The HutD protein from Bacillota poses a problem of mixed chemistry. Its site combines aromatic and aliphatic side chains, many on β-strands, with acidic and basic groups, so a partner must cover nonpolar surface while accommodating the charges beside it.

Target sequence: MDYKIVKSEDFVVTQWSGGNTTQFVIYPEDSTLSKRDFDWRISSASFTTSSSQFSDFSGFQRYLLPLQGELFVEHENLYKRTLFPYDVEYFYGKWTTKSNNSLDCIDFNFIVREDLQANLAILKEDDLYAPKKTGKLILYSKENSVIQISETEESNINLDAESLLIIVEEEILNCIKIIQCGSPVIICEVN

Starting minibinder, 83 residues: MSLKDAIRALRVLGREAVLSDDPVKREEFEERARDVVEMAADSPSEELKVHAFRVANFSGTNRSSTPERLEELDALFDRLLRQ

Computed backbone of the complex, before any changes:
């Protein structure tokens, strides 16, 4: 089992007309958002405006949640939803979507090709997560956390606040346990 | 068992889990919810898959009272069953 930690100083920050986006990771590593040639991407945005029109991401599925503040999403001709911190909105990138946000909003985005199997879960202290298949697991939290990645206590990982833990599994792990966390831990699974 | 039948059975389990606040019932609900998500994954309906995900992640909120949680749960299932 291989894992790595990506520190916040290694994230790519892009300024745009409505705020800032921090890209935590994009896979494959040589892919880009503008080419849409990635398998999956994880990012966080902060805002200087209160409304946004989402780009067309046909061919992708999406998970969106606020880390703080509030998001108001409308999927044209489908439904509207208000998201409070850690409410997860799962939807399709080809949907026409608008949003409004509180000015203190910081969000989390997990965008995955439609043909890949994916999941996103919110874990708290003592929660367990059992991966369904081999693949990648990506963990993130706003605060320091301690993650157990096997059934032995000696496998505990200290994950610094706002760092990314990426686990690559050739065989399915039994489970991952949140030993300790200052904020909810987001886990993204892609297979 | 049909997907509709599985969803209806899951609704009963979800209401029991919320009313009892029993971790054993919550675990059973979560396991059956994962089955529903897997069954929904074969559907061409994006809305069905989206709403199945929302039901499976219902227990992720911790800001609601028991009556509010039941109301939220029922609304999620009503929406899922309309798909």
């Amino acid at each position: 089992m291989d894992y790595k930690i990506v520190k916040s100083e290694d994230f790519v920050v892009t300024q745009w007309s409505g705020g800032n986006t921090t890209q935590f990771v994009i896979y494959p590593e040589d892919s880009t958002l503008s080419k849409r040639d990635f398998d999956w991407r994880i990012s966080s945005a902060s805002f200087t405006t209160s409304s946004s029109q989402f780009s067309d991401f046909s061919g992708f599925q999406r998970y969106l949640l606020p880390l703080q503040g509030e998001l108001f999403v409308e999927h044209e001709n489908l439904y509207k939803r208000t998201l409070f911190p850690y409410d997860v909105e799962y939807f399709y990138g080809k949907w026409t979507t608008k949003s409004n946000n509180s000015l203190d909003c910081i969000d989390f985005n997990f965008i995955v090709r439609e043909d890949l199997q994916a999941n996103l879960a919110i874990l708290k202290e003592d929660d367990l997560y059992a991966p369904k298949k081999t693949g990648k697991l990506i963990l993130y939290s706003k605060e320091n956390s301690v993650i157990q990645i096997s059934e032995t206590e000696e496998s505990n990982i200290n994950l610094d606040a706002e760092s990314l833990l990426i686990i690559v599994e050739e065989e399915i792990l039994n489970c991952i346990k949140i030993i300790q966390c200052g904020s909810p831990v987001i886990i993204c699974e892609v297979n | 068992m049909s997907l509709k039948d599985a969803i209806r059975a899951l609704r009963v389990l979800g209401r029991e889990a919320v009313l009892s606040d029993d971790p054993v019932k919550r675990e059973e609900f979560e396991e059956r919810a994962r089955d529903v998500v897997e069954m929904a994954a074969d559907s061409p309906s994006e809305e069905l898959k989206v709403h199945a995900f929302r039901v499976a992640n219902f227990s992720g909120t911790n800001r609601s009272s028991t009556p509010e949680r039941l109301e939220e749960l029922d609304a999620l299932f009503d929406r899922l069953l309309r798909q």

All structures and effects described here are predicted, and none rests on measured binding. In the starting model, helix 3 of the binder lies across the target's Tyr63, Tyr90, Tyr92 and Trp95. Each design adds one mutation to the current lead, the best design so far.

## Design 1: E30R

The prediction is that E30R weakens binding. The binder's Glu30, in helix 2, has no steady partner, and arginine only grazes the target's Asn119, Leu120 and Ala121. The binder also docks differently, so local contacts alone may not explain the loss.

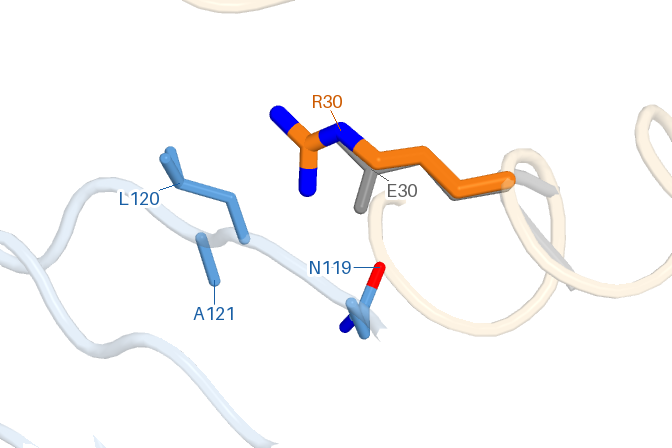
E30R near target Asn119, Leu120 and Ala121, with the old binder laid onto the new pose (old side chain gray, new orange, target residues blue). Only one of the repeated predictions is pictured each time, with dashes for its possible hydrogen bonds; the text counts only contacts that most of the models share.

## Design 2: E46W

E46W merits a look because it is predicted to impair binding severely. In helix 3, Glu46 rests against the target's Tyr92, forms a salt bridge with Lys94 and hydrogen-bonds to Trp95. Tryptophan yields no reliable bound arrangement, perhaps because it adds bulk while removing the carboxylate.

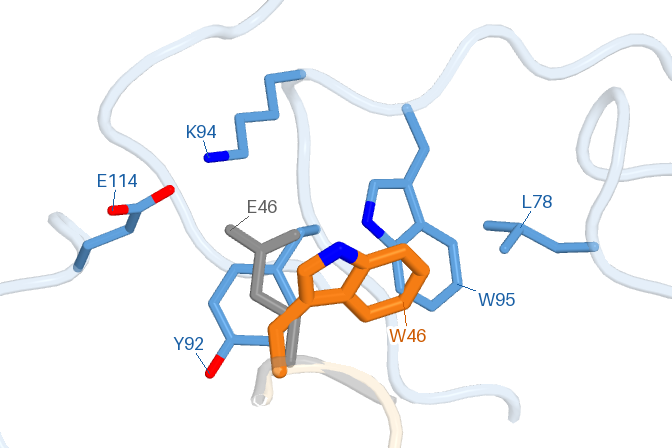
E46W laid onto the earlier pose, near target Tyr92, Lys94 and Trp95.

## Design 3: E47L

The E47L change greatly helps predicted binding. Glu47, in helix 3, lies against the target's Leu78 and Trp95, and leucine keeps the Trp95 contact, plausibly without the cost of partly burying a charge. Elsewhere, the binder's Arg34 and Asp35 gain salt bridges to the target's Glu189 and Lys132, respectively, while contacts with its Tyr79 and Phe84 lapse. This design becomes the current lead.

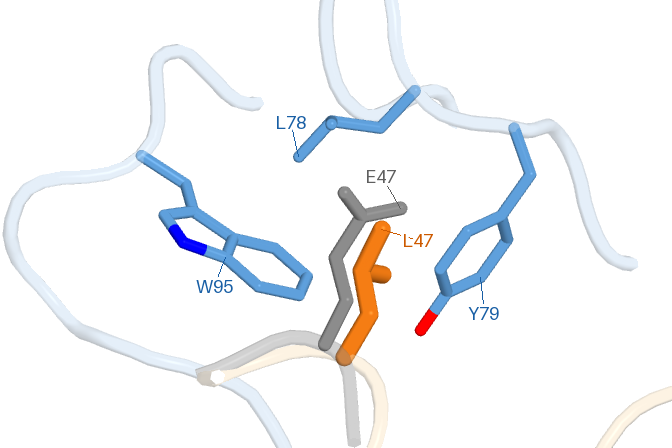
E47L beside target Leu78, Tyr79 and Trp95.

## Design 4: F53R

With F53R in place, binding is expected to increase relative to the current lead. Phe53, in helix 3, touches the target's Tyr63, Val88 and Tyr90. Arginine still lies against Tyr90 but hydrogen-bonds to Tyr63, suggesting that these tyrosines suit a long chain with a polar tip. The binder's Asp21, Pro23 and Glu27 also gain contacts, and the mutation is carried forward.

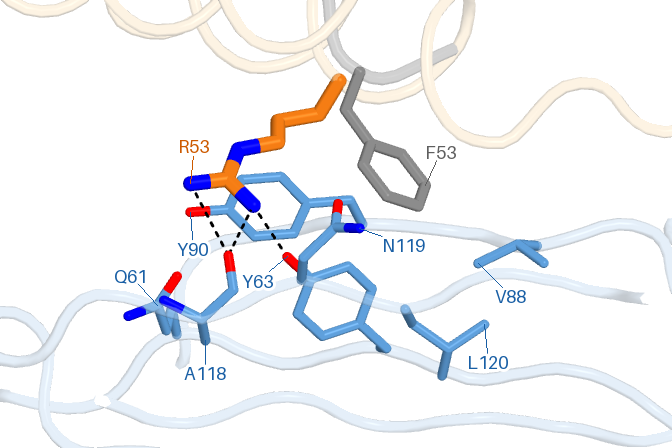
F53R among target Tyr63, Val88, Tyr90 and Ala118.

## Design 5: R26M

The expectation is that R26M weakens binding sharply. Arg26, in helix 2, pairs with the target's Asp127, despite the like charge of nearby Lys124. Methionine is long but neutral, and the complex can no longer be modelled with confidence, possibly for want of that salt bridge.

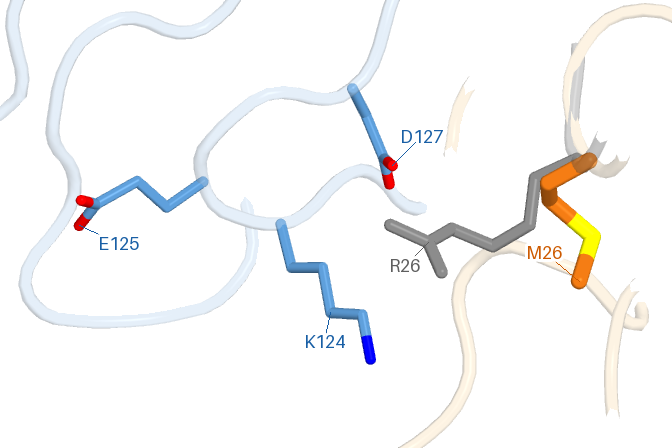
R26M laid onto the earlier pose, near target Lys124, Glu125 and Asp127.

## Design 6: E46R

E46R deserves attention because it impairs modelled binding. Arginine keeps the contact with the target's Tyr92 and finds a salt bridge to Glu114. However, it loses the hydrogen bond to Trp95 and faces Lys94 with a like charge, apparently a poor exchange.

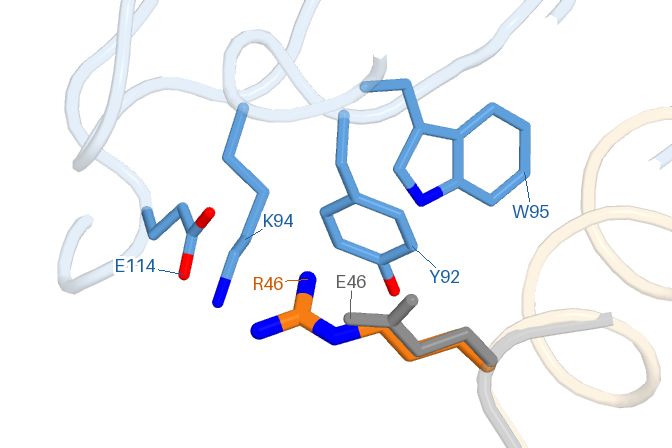
E46R among target Tyr92, Lys94, Trp95 and Glu114.

## Design 7: R34Q

The R34Q change badly hurts predicted binding. From helix 2, Arg34 contacts the target's Asn119 and Lys132, hydrogen-bonds to Tyr129 and pairs with Glu189. The shorter, neutral glutamine merely brushes Gln117, and the binder's Asp35 loses its salt bridge too. Arginine thus seems to support a wider polar network.

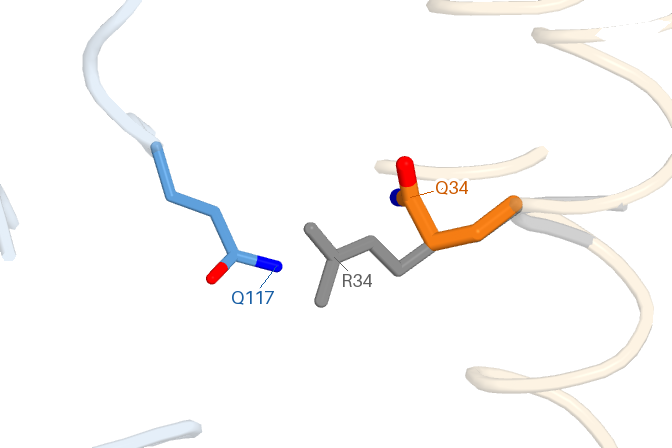
R34Q near target Gln117, with the old binder laid onto the new pose.

## Design 8: E27L

Once E27L is introduced, binding is expected to rise above that of the current lead. Glu27, in helix 2, touches the target's Leu128, whereas leucine reaches both Leu128 and Tyr129. A hydrocarbon side chain probably matches these largely nonpolar neighbours better than a carboxylate does. The mutation is kept, although the binder's Leu47 loses contact with the target's Trp95.

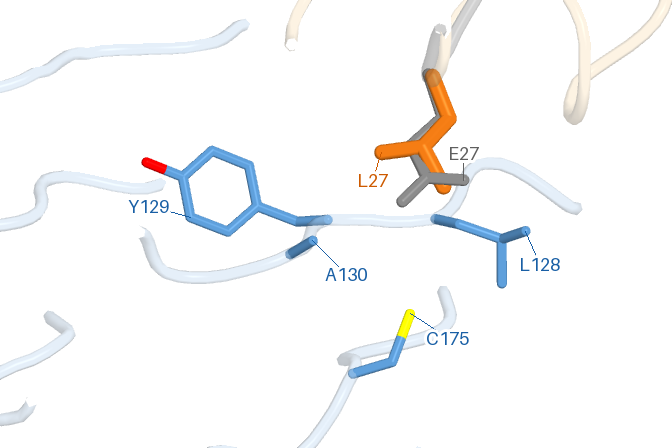
E27L beside target Leu128, Tyr129 and Ala130.

## Design 9: R54N

The prediction is that R54N leaves binding essentially unchanged. Arg54, in helix 3, hydrogen-bonds to the target's Tyr79 and pairs with Glu89, but lies against the like-charged Arg81. Asparagine instead touches Tyr90 and hydrogen-bonds to its backbone, while other helix 3 residues gain contacts. Gains and losses appear to cancel, and the current lead retains Arg54.

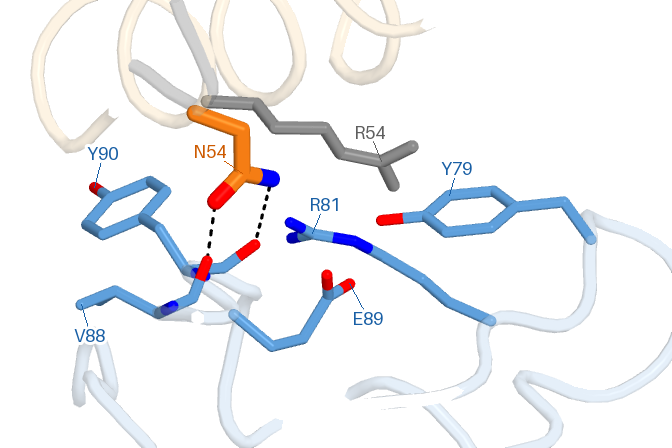
R54N among target Tyr79, Arg81, Glu89 and Tyr90.

## Design 10: R53L

R53L is worth examining because it greatly impairs computed binding. In the current lead, Arg53 hydrogen-bonds to the target's Tyr63 and the backbone of Ala118. Leucine can do neither, and settles against Tyr90, Tyr92 and Trp95 as the binder shifts. Since phenylalanine also ranks below arginine, nonpolar contact alone seems a poor substitute here.

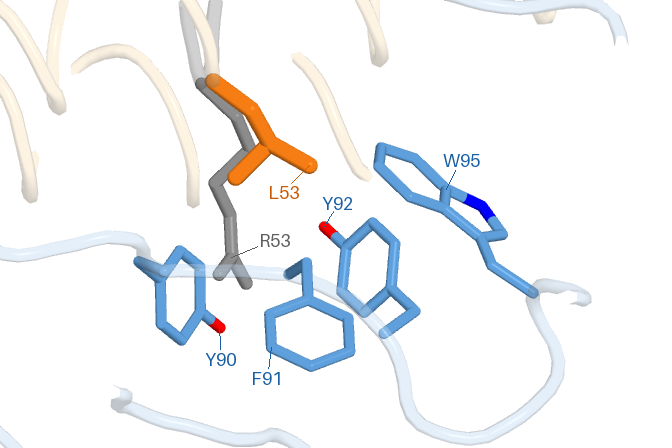
R53L near target Tyr90, Tyr92 and Trp95, with the old binder laid onto the new pose.

## Design 11: R26Y

The R26Y change is predicted to hurt binding severely. Tyrosine gives up the salt bridge to the target's Asp127 and finds no lasting contact in return. Like methionine, it lacks the positive charge that this position appears to need.

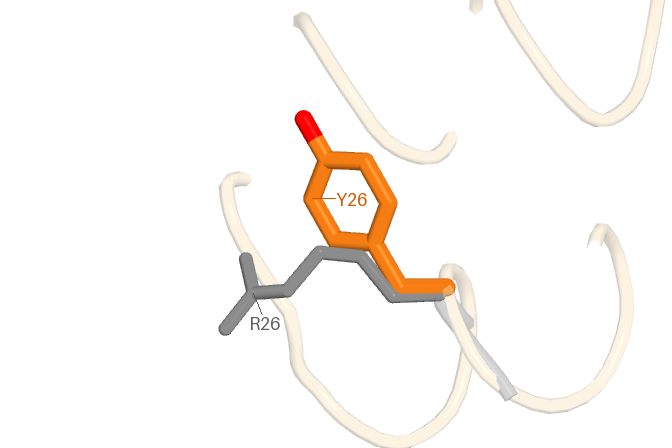
R26Y, with the old binder laid onto the new pose and no target residue close enough to draw.

## Design 12: D35A

With D35A in place, binding is expected to stay about level with the current lead. Alanine removes the salt bridge from helix 2 to the target's Lys132 and makes no steady contact itself. That bridge may be dispensable because the binder's Glu38 pairs with the same lysine. The mutation is not carried forward.

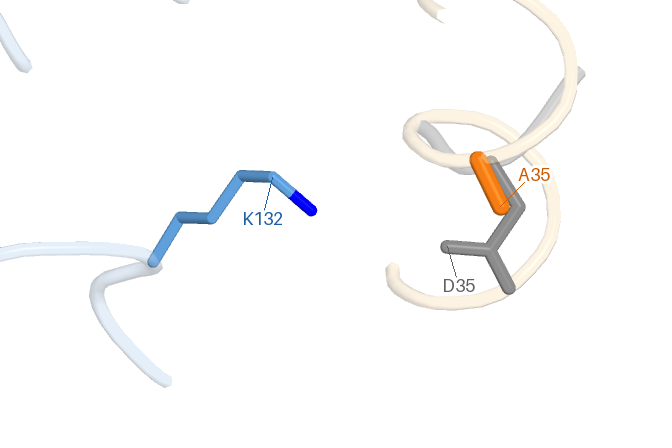
D35A beside target Lys132.

## Design 13: E46I

The expectation is that E46I weakens binding. Isoleucine rests against the target's Tyr92 and Trp95, but can neither pair with Lys94 nor hydrogen-bond to Trp95. All three replacements tried for the binder's Glu46 fare worse, which points to its carboxylate as the useful feature.

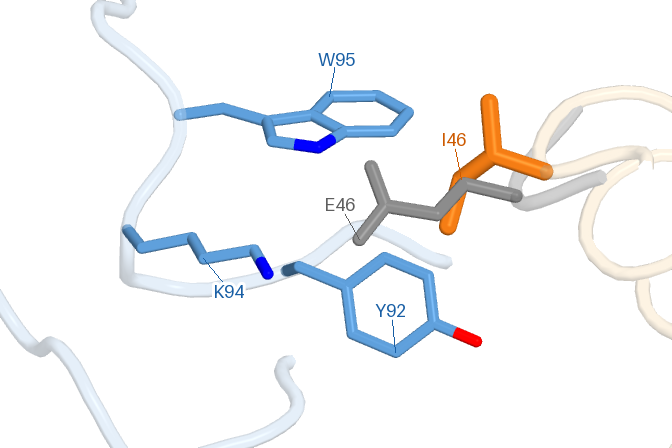
E46I beside target Tyr92, Lys94 and Trp95.

## Design 14: E38N

E38N merits attention because it hardly moves predicted binding. Glu38, in helix 2, lies against the target's Lys132 in a salt bridge, whereas asparagine scarcely reaches it. Either of the binder's two acids facing this lysine seems individually expendable. The current lead is unchanged.

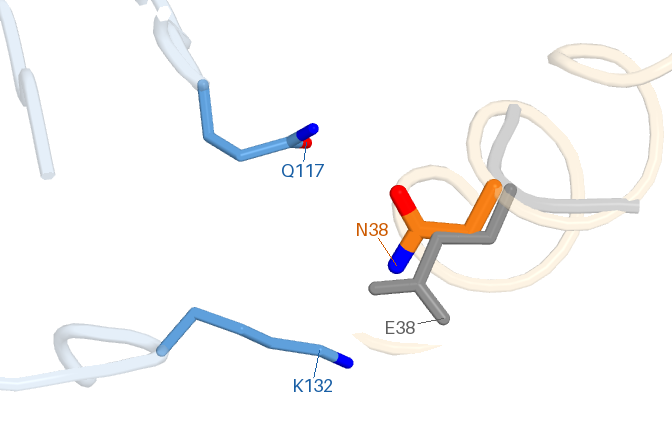
E38N near target Gln117 and Lys132.

## Design 15: R26D

The R26D change greatly hurts modelled binding. Aspartate puts a negative charge where arginine pairs with the target's Asp127, and no dependable docking emerges. Repulsion may contribute, but the neutral replacements also fare badly, so the loss of arginine is the likelier common cause.

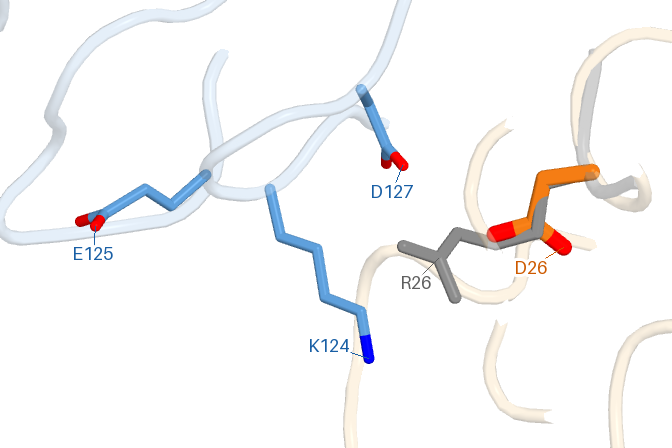
R26D laid onto the earlier pose, near target Lys124, Glu125 and Asp127.

## Design 16: D21Q

Once D21Q is introduced, binding is expected to remain about equal to that of the current lead. Asp21, in a binder loop, pairs with the target's Lys124, while glutamine has no steady partner. New contacts from the binder's Pro23, Arg26 and Leu27 may compensate. The mutation is not kept.

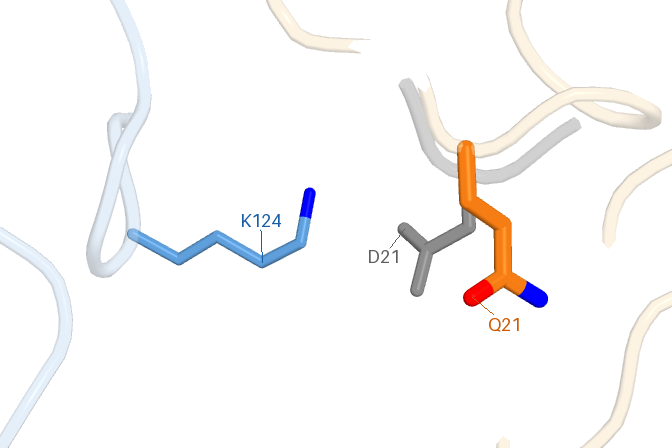
D21Q beside target Lys124.

## What the site favors

The best design overall is E27L+E47L+F53R, predicted to bind far better than the start through a confidently modelled interface.

Final sequence: MSLKDAIRALRVLGREAVLSDDPVKRLEFEERARDVVEMAADSPSELLKVHARRVANFSGTNRSSTPERLEELDALFDRLLRQ

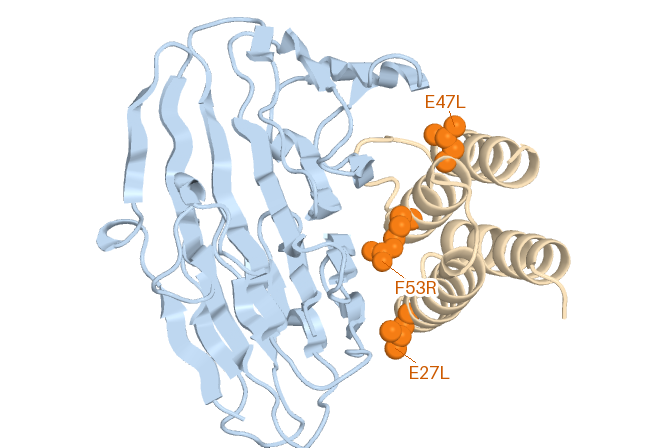
The final complex, with the target pale blue, the binder pale orange and the side chains that differ from the start as orange spheres.

On binder helix 2, the predictions favor Arg26 facing the target's Asp127, Arg34 reaching Glu189, and a nonpolar Leu27 against Leu128 and Tyr129. On helix 3, they favor the Glu46 carboxylate beside the target's Lys94 and Trp95, leucine over glutamate at position 47, and Arg53 donating hydrogen bonds to Tyr63 and the Ala118 backbone. The binder's Val50 covers the target's Tyr90, Tyr92 and Trp95, although no mutation tests it.

The computed results argue against removing the charged groups at binder positions 26, 34, 46 and 53, even where aromatic neighbours invite a hydrophobic residue, and against arginine at position 30. Positions 21, 35, 38 and 54 each tolerate the one neutral replacement tried, so a salt bridge in a model does not by itself mark a residue as important.